# An antibody Fv against a thioesterase

The target was a thioesterase: MTNTNVELDRIIIPIRWGDMDAYGHLNNTLYFRFFEESRVKWLEQSGYSVRGEGESPVLIQSSATFLKEINYPAKVIATTETEAIGRTSFTLYHRILSEDLETLHCEGSAKLVWVNRDTGKSQPLPPALRSLLENG

The starting Fv was: VH: QVQLQQPGAELVMPGASVKLSCKASGYTFLNYYMHWVKQRPGEGLEWIGEILVVIDIINDNQKFKGKATLTVDKSSSTAYMQLSSLTSEDSAVYYCAREDLGKNKIDAIAYWGQGTSVTVSS VL: DIQMTQSPSSLSASLGGKVTITCKASQDVYGWLAWYQHKPGKGPRLLIHYADTLHPGIPSRFSGSGSGRDYSFSISNLEPVDIATYYCLQLNDGGTFGAGTKLELK

Modelled complex:
Amino acid sequence: MTNTNVELDRIIIPIRWGDMDAYGHLNNTLYFRFFEESRVKWLEQSGYSVRGEGESPVLIQSSATFLKEINYPAKVIATTETEAIGRTSFTLYHRILSEDLETLHCEGSAKLVWVNRDTGKSQPLPPALRSLLENG
Amino acid sequence: QVQLQQPGAELVMPGASVKLSCKASGYTFLNYYMHWVKQRPGEGLEWIGEILVVIDIINDNQKFKGKATLTVDKSSSTAYMQLSSLTSEDSAVYYCAREDLGKNKIDAIAYWGQGTSVTVSS
Amino acid sequence: DIQMTQSPSSLSASLGGKVTITCKASQDVYGWLAWYQHKPGKGPRLLIHYADTLHPGIPSRFSGSGSGRDYSFSISNLEPVDIATYYCLQLNDGGTFGAGTKLELK
């Protein structure tokens, strides 16, 4: 299967014993934290603050589909790809893969709006950010 | 298919306020901007402002600061623009227009209402 | 504020002909420039967005181009239904319409 989205980043996340639910599986709420970690690292490495200062993104929507359970111990690969780019917004596609990349555990999306935190107004993506989302 | 419903006409007194409505149809209605646009008789289009419905972010034309107030009622899918301290300069057709957020690769203001004709009487 | 200078203010052209309308911004708008057709009694109709992208359902005889501060819009093979007023709109910093161009057929 060929992926046509531009991949922006991937990171390795070790699964912790305390991340398990009462049934011994990774708590489904933690997939959203894994998505967040991947996109935050990419944004900060690209020079964009995610701490609510100046011009920064605001998450307005996120979703996930849970495909295969994860058990401790494990490491997973979190990938982030560009799904869509708007005037003032962008949508990221996230995957959580087994370390050997053969199992897709979860996939999801996050929609973010570019905001100037000093004025409280939304605005077009900076041209440099748009180029990164388009090209990697 | 998104449709925007606006009342056809409003007759109002000078010095009063009027609240114009724009009712959106369709089911993915929070992830969009609603824009408002003014056209005086015989004149061109003038952008008043925009409101990002999902998180209530407003960006407006400085010319209309204090004149126009943009709000939205998310439960009824209705955007509002209140015009205050009406004068004859406010007599115009007012359009609402919708820009869906990141739906295609490039966003655009694609859906327009038919406009509300506001007449400020003497 | 970004000012938009649209030229010409009016045009008269023959059926089957071609017209070109320009908009110049007071500063770079980074391609966030759209073109609208407006007929009396109706809401404006989006023709071109992001400078050169034809909106779905719009005939290919409409086209746009430009970058930076300078943008052009053209209609080829003019038809009677093209009688309208045309506007550019920038959305890079707030919104600003051009003054409009009235198109008539000879």

All structures were computed, and every change in binding described here is a prediction rather than a measurement. Each chain is numbered sequentially; H: and L: mark the antibody's heavy and light chains, and target residues have no prefix.

## Around R87 and R130

The first design combined H:N59M with L:L91I, and the modelled interaction became much weaker. Methionine still lay against K121, and isoleucine kept both the packing and the backbone hydrogen bond with R87. Elsewhere, H:N31 lost its hydrogen bond to Q61 while CDR-H3 gained contacts, so the size of the drop had no clear explanation. The starting Fv remained the template, the best design so far.

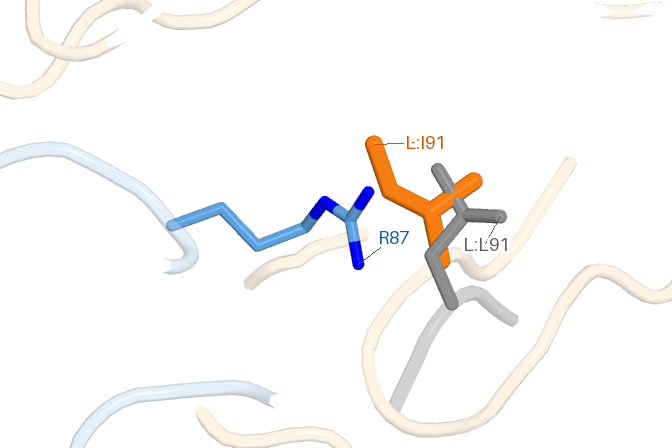
L:L91I beside R87, with the old side chain gray, the new one orange and the target blue. Throughout, dashed lines are the polar contacts of just the one model drawn; only those that persist from model to model count as bonds in the text.

H:K105G with L:W32L was predicted to be beneficial. In CDR-L1, tryptophan had covered G86, R87 and R130, whereas leucine rested on R87 and P124. R130 now formed a salt bridge with H:D107 and a hydrogen bond with L:Y50, suggesting that removing the bulky ring freed it for other partners. H:105 only grazed the target before and after, though its contribution could not be separated. Both mutations entered the template.

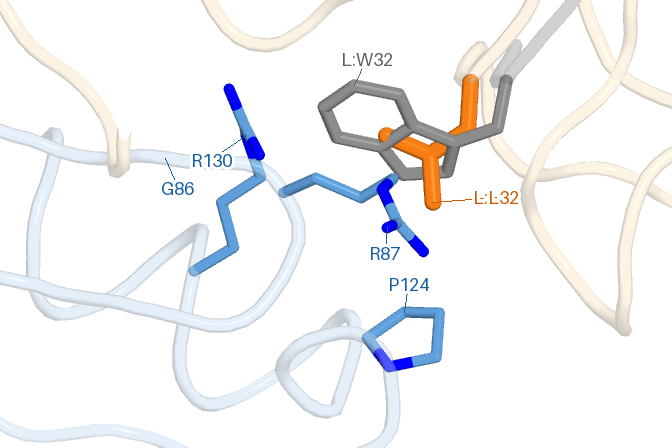
L:W32L among G86, R87, P124 and R130.

Next came H:N31D and H:D107E, together predicted to be neutral. H:D31 traded the Q61 hydrogen bond and packing against I60 and K111 for a salt bridge with K111. The longer H:E107 kept the R130 salt bridge but touched I85 instead of R87. Gains and losses may have cancelled, and the template was unchanged.

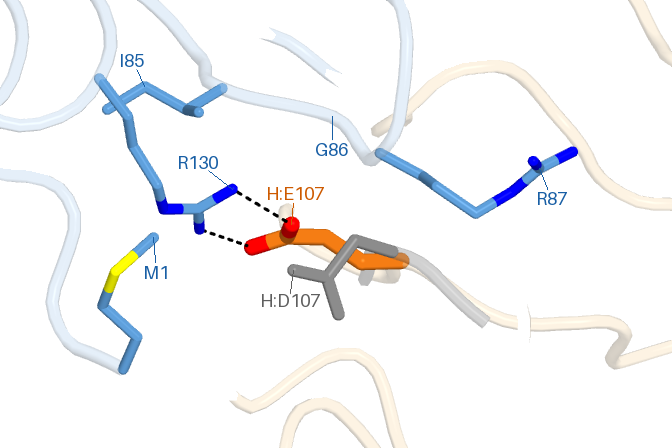
H:D107E with I85, G86, R87 and R130.

Pairing the reversion L:L32W with L:T53K weakened the modelled interaction. Tryptophan again reached R130, and H:D107 lost contact with R87. In CDR-L2, where threonine had made no lasting contact, lysine put a positive charge near R130. Either crowding or repulsion could have contributed.

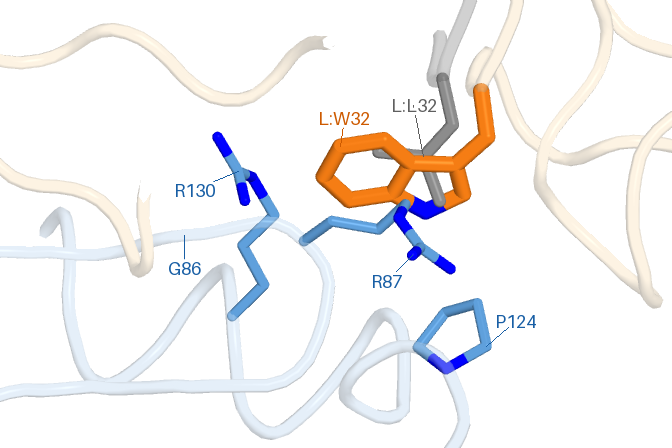
L:L32W beside R87, P124 and R130.

With H:D107I, L:Y30N and L:T53R, the modelled interaction grew stronger. Isoleucine kept the packing against G86 and R87 but gave up the R130 salt bridge, and L:Y50 lost its hydrogen bond to R130. Burying a carboxylate means stripping away water, so a nonpolar side chain may have suited this loop better. L:N30 largely withdrew from P127, while L:R53 reached M1. None was tested alone, and all three joined the template.

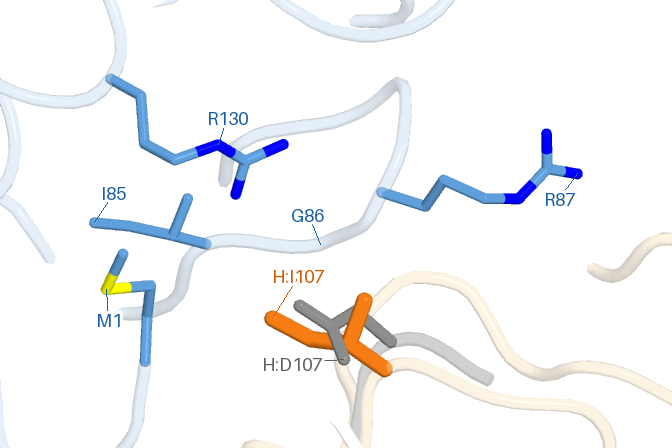
H:D107I with G86, R87 and R130.

## The light-chain loops and their neighbors

H:I55Q, H:G105P and L:L91F together were predicted to be strongly deleterious. Glutamine still met I60, and proline settled against A84 and G86, but L:F91 lost the backbone hydrogen bond to R87. The ring may have displaced the CDR-L3 backbone, or proline may have restricted CDR-H3.

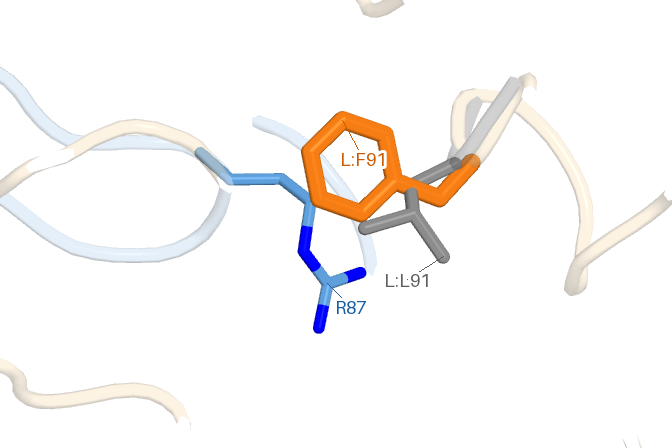
L:L91F next to R87.

A design carrying H:L52I, L:L32D and L:L91V also had a much weaker modelled interaction. H:I52 only brushed V113, where leucine had fitted closely, and H:Y33 and H:I57 lost contacts with S122. L:D32 lost the R87 contact and formed no salt bridge despite its complementary charge, while L:V91 kept leucine's contacts. Looser packing was a plausible cause.

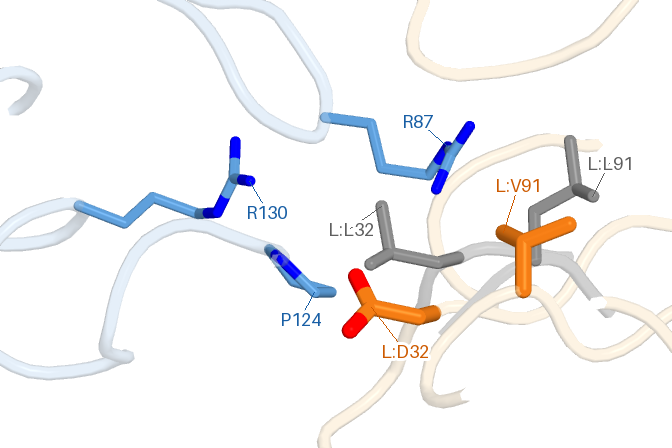
L:L91V and L:L32D with R87, P124 and R130.

H:I107P plus L:N30W was predicted to be deleterious. Proline retained R87 but lost G86, while tryptophan restored packing against P127. Covering P127 apparently could not offset the costs of this pair.

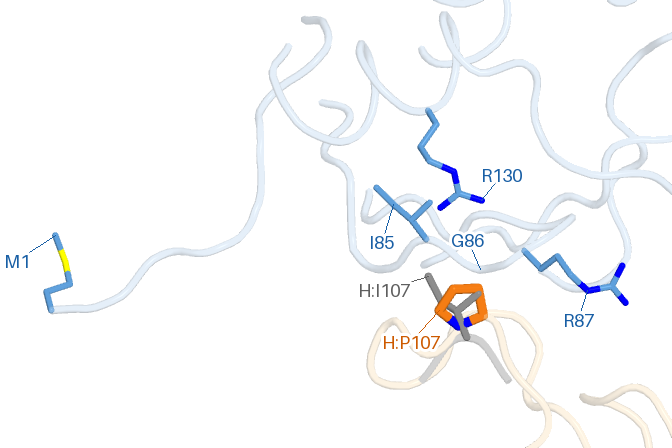
H:I107P beside G86 and R87.

Introducing H:F29L, L:N30M and L:L91Y made the modelled interaction weaker. H:29 stayed marginal to Q61, and methionine reached P127. Like phenylalanine, tyrosine at L:91 lay against R87 without the backbone hydrogen bond, suggesting that aromatic rings disturbed its geometry.

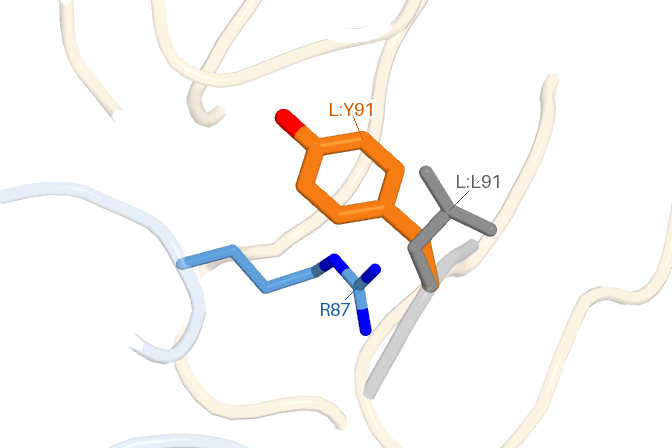
L:L91Y next to R87.

## The heavy-chain face, from R87 to S122

For H:E50N, H:I57T and L:L91I, the predicted effect was deleterious. Neutral asparagine could not preserve the salt bridge from H:50 to R87. The smaller H:T57 touched G120 instead of K121 and S122, and neighboring H:I58 lost its backbone hydrogen bond to K121. With L:I91 retaining the R87 contacts, the clearest losses lay in CDR-H2.

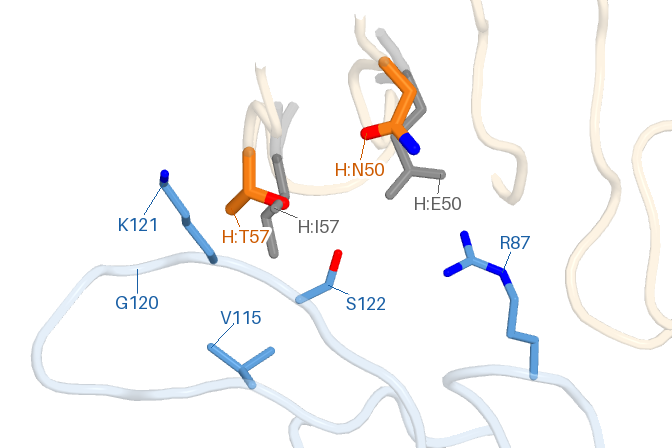
H:I57T and H:E50N with R87, G120, K121 and S122.

After H:Y33E and H:H35N, the modelled interaction was far weaker. Tyrosine had rested on T88 and hydrogen-bonded to both T88 and S122; glutamate kept only the T88 bond. H:35 lost its faint contact with R87. The Fv also shifted on the target, hinting that the original pair helped position it.

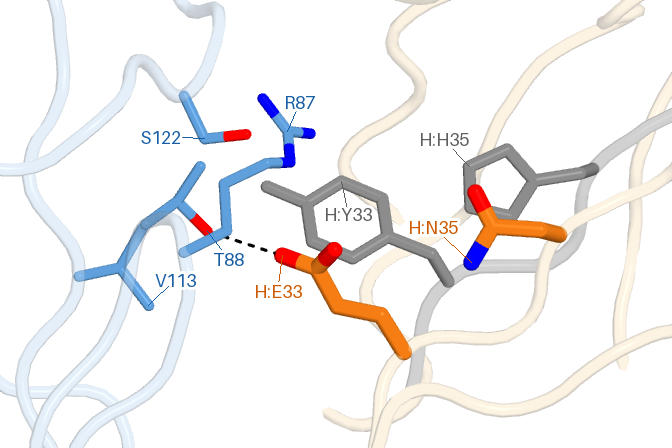
H:Y33E and H:H35N with R87, T88 and S122.

The combination of H:L52W, H:I55F and L:L32G was predicted to be highly deleterious. The template's aliphatic side chains had met V113, I60, and R87 with P124, respectively. The new complex could not be modelled reliably, so crowding by the rings and a gap left by glycine remained conjecture.

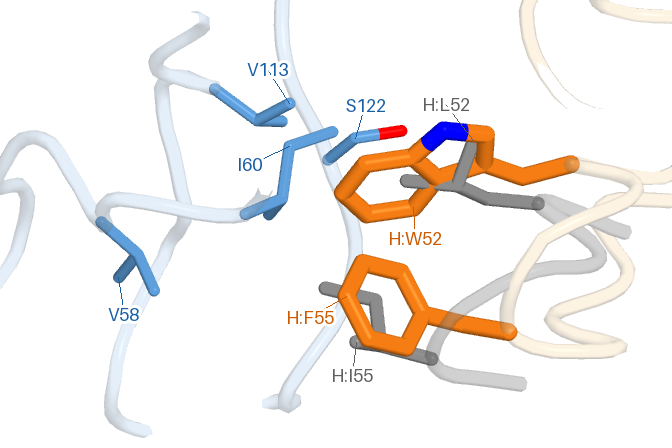
H:L52W and H:I55F with V58, I60, V113 and S122.

H:H35Q with H:L101I gave a weaker modelled interaction. Glutamine stayed at the fringe of R87, while isoleucine kept the K111 contact and added a backbone hydrogen bond to S89. H:E99 gained packing with R87, and H:N31 lost it with K111. These modest exchanges did not explain the outcome.

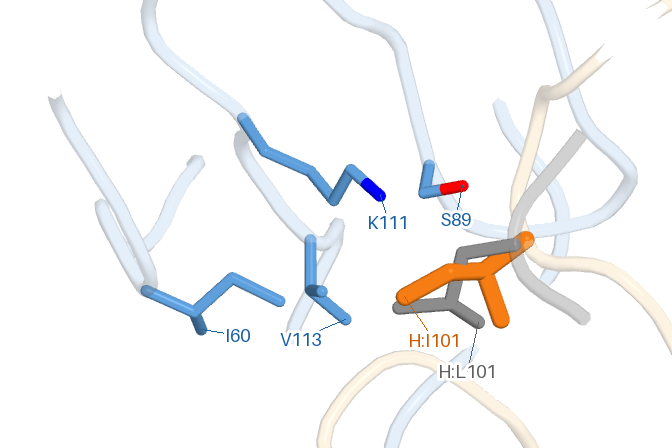
H:L101I among I60, S89, K111 and V113.

## Along G120 to R130

Reverting two positions, through L:L32W and L:R53T, was predicted to be deleterious. Threonine gave up M1, and as tryptophan returned to R130, H:I107 lost R87, just as H:D107 had earlier. That repetition suggested that the large ring interfered with CDR-H3 packing.

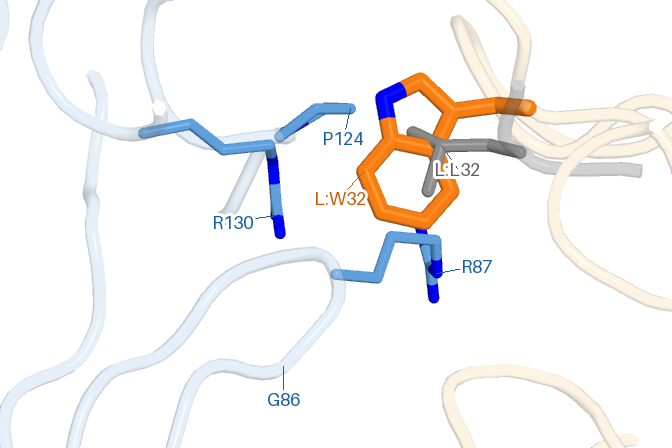
L:L32W with G86, R87, P124 and R130.

H:I57N, H:G105Q and L:L32F left the modelled interaction much weaker. Asparagine added hydrogen bonds to G120 and S122, but H:I55 lost packing with I60, H:N59 with K121, and H:N31 with K111. Glutamine merely skimmed E83 to I85, and phenylalanine reached R130 as tryptophan had. The new hydrogen bonds seemingly did not repay what was lost.

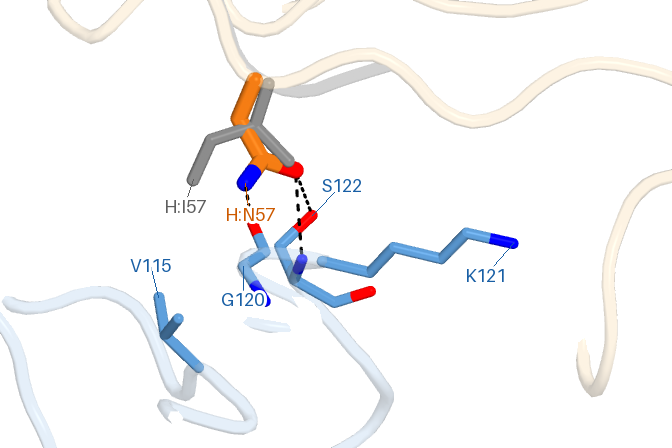
H:I57N beside V115, G120, K121 and S122.

## The whole interface

The best design, with a confidently modelled interface and stronger predicted binding than the start, carried H:K105G, H:D107I, L:Y30N, L:W32L and L:T53R: VH: QVQLQQPGAELVMPGASVKLSCKASGYTFLNYYMHWVKQRPGEGLEWIGEILVVIDIINDNQKFKGKATLTVDKSSSTAYMQLSSLTSEDSAVYYCAREDLGKNGIIAIAYWGQGTSVTVSS VL: DIQMTQSPSSLSASLGGKVTITCKASQDVNGLLAWYQHKPGKGPRLLIHYADRLHPGIPSRFSGSGSGRDYSFSISNLEPVDIATYYCLQLNDGGTFGAGTKLELK

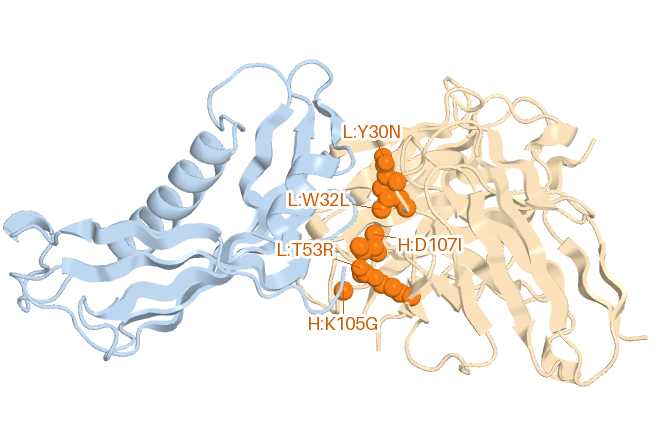
The final complex, with the target pale blue, the Fv pale orange and side chains that differ from the start as orange spheres.

The predictions favored surrounding R87 with acidic side chains at H:50 and H:99, leucines at L:32 and L:91, and isoleucine at H:107. They also favored keeping H:Y33 to link T88 and S122, and aliphatic residues at H:52, H:54, H:55, H:57 and H:101 against V113, I60, K121, S122 and K111. Glycine at H:105, asparagine at L:30 and arginine at L:53 accompanied the gains, although grouped mutations left individual credit uncertain.

The predictions disfavored designs that replaced L:L91, even conservatively, put aromatic residues, aspartate or glycine at L:32, or made H:55 or H:57 polar. Overall, they favored preserving close packing and the R87 salt bridges over adding bulk or extra hydrogen bonds.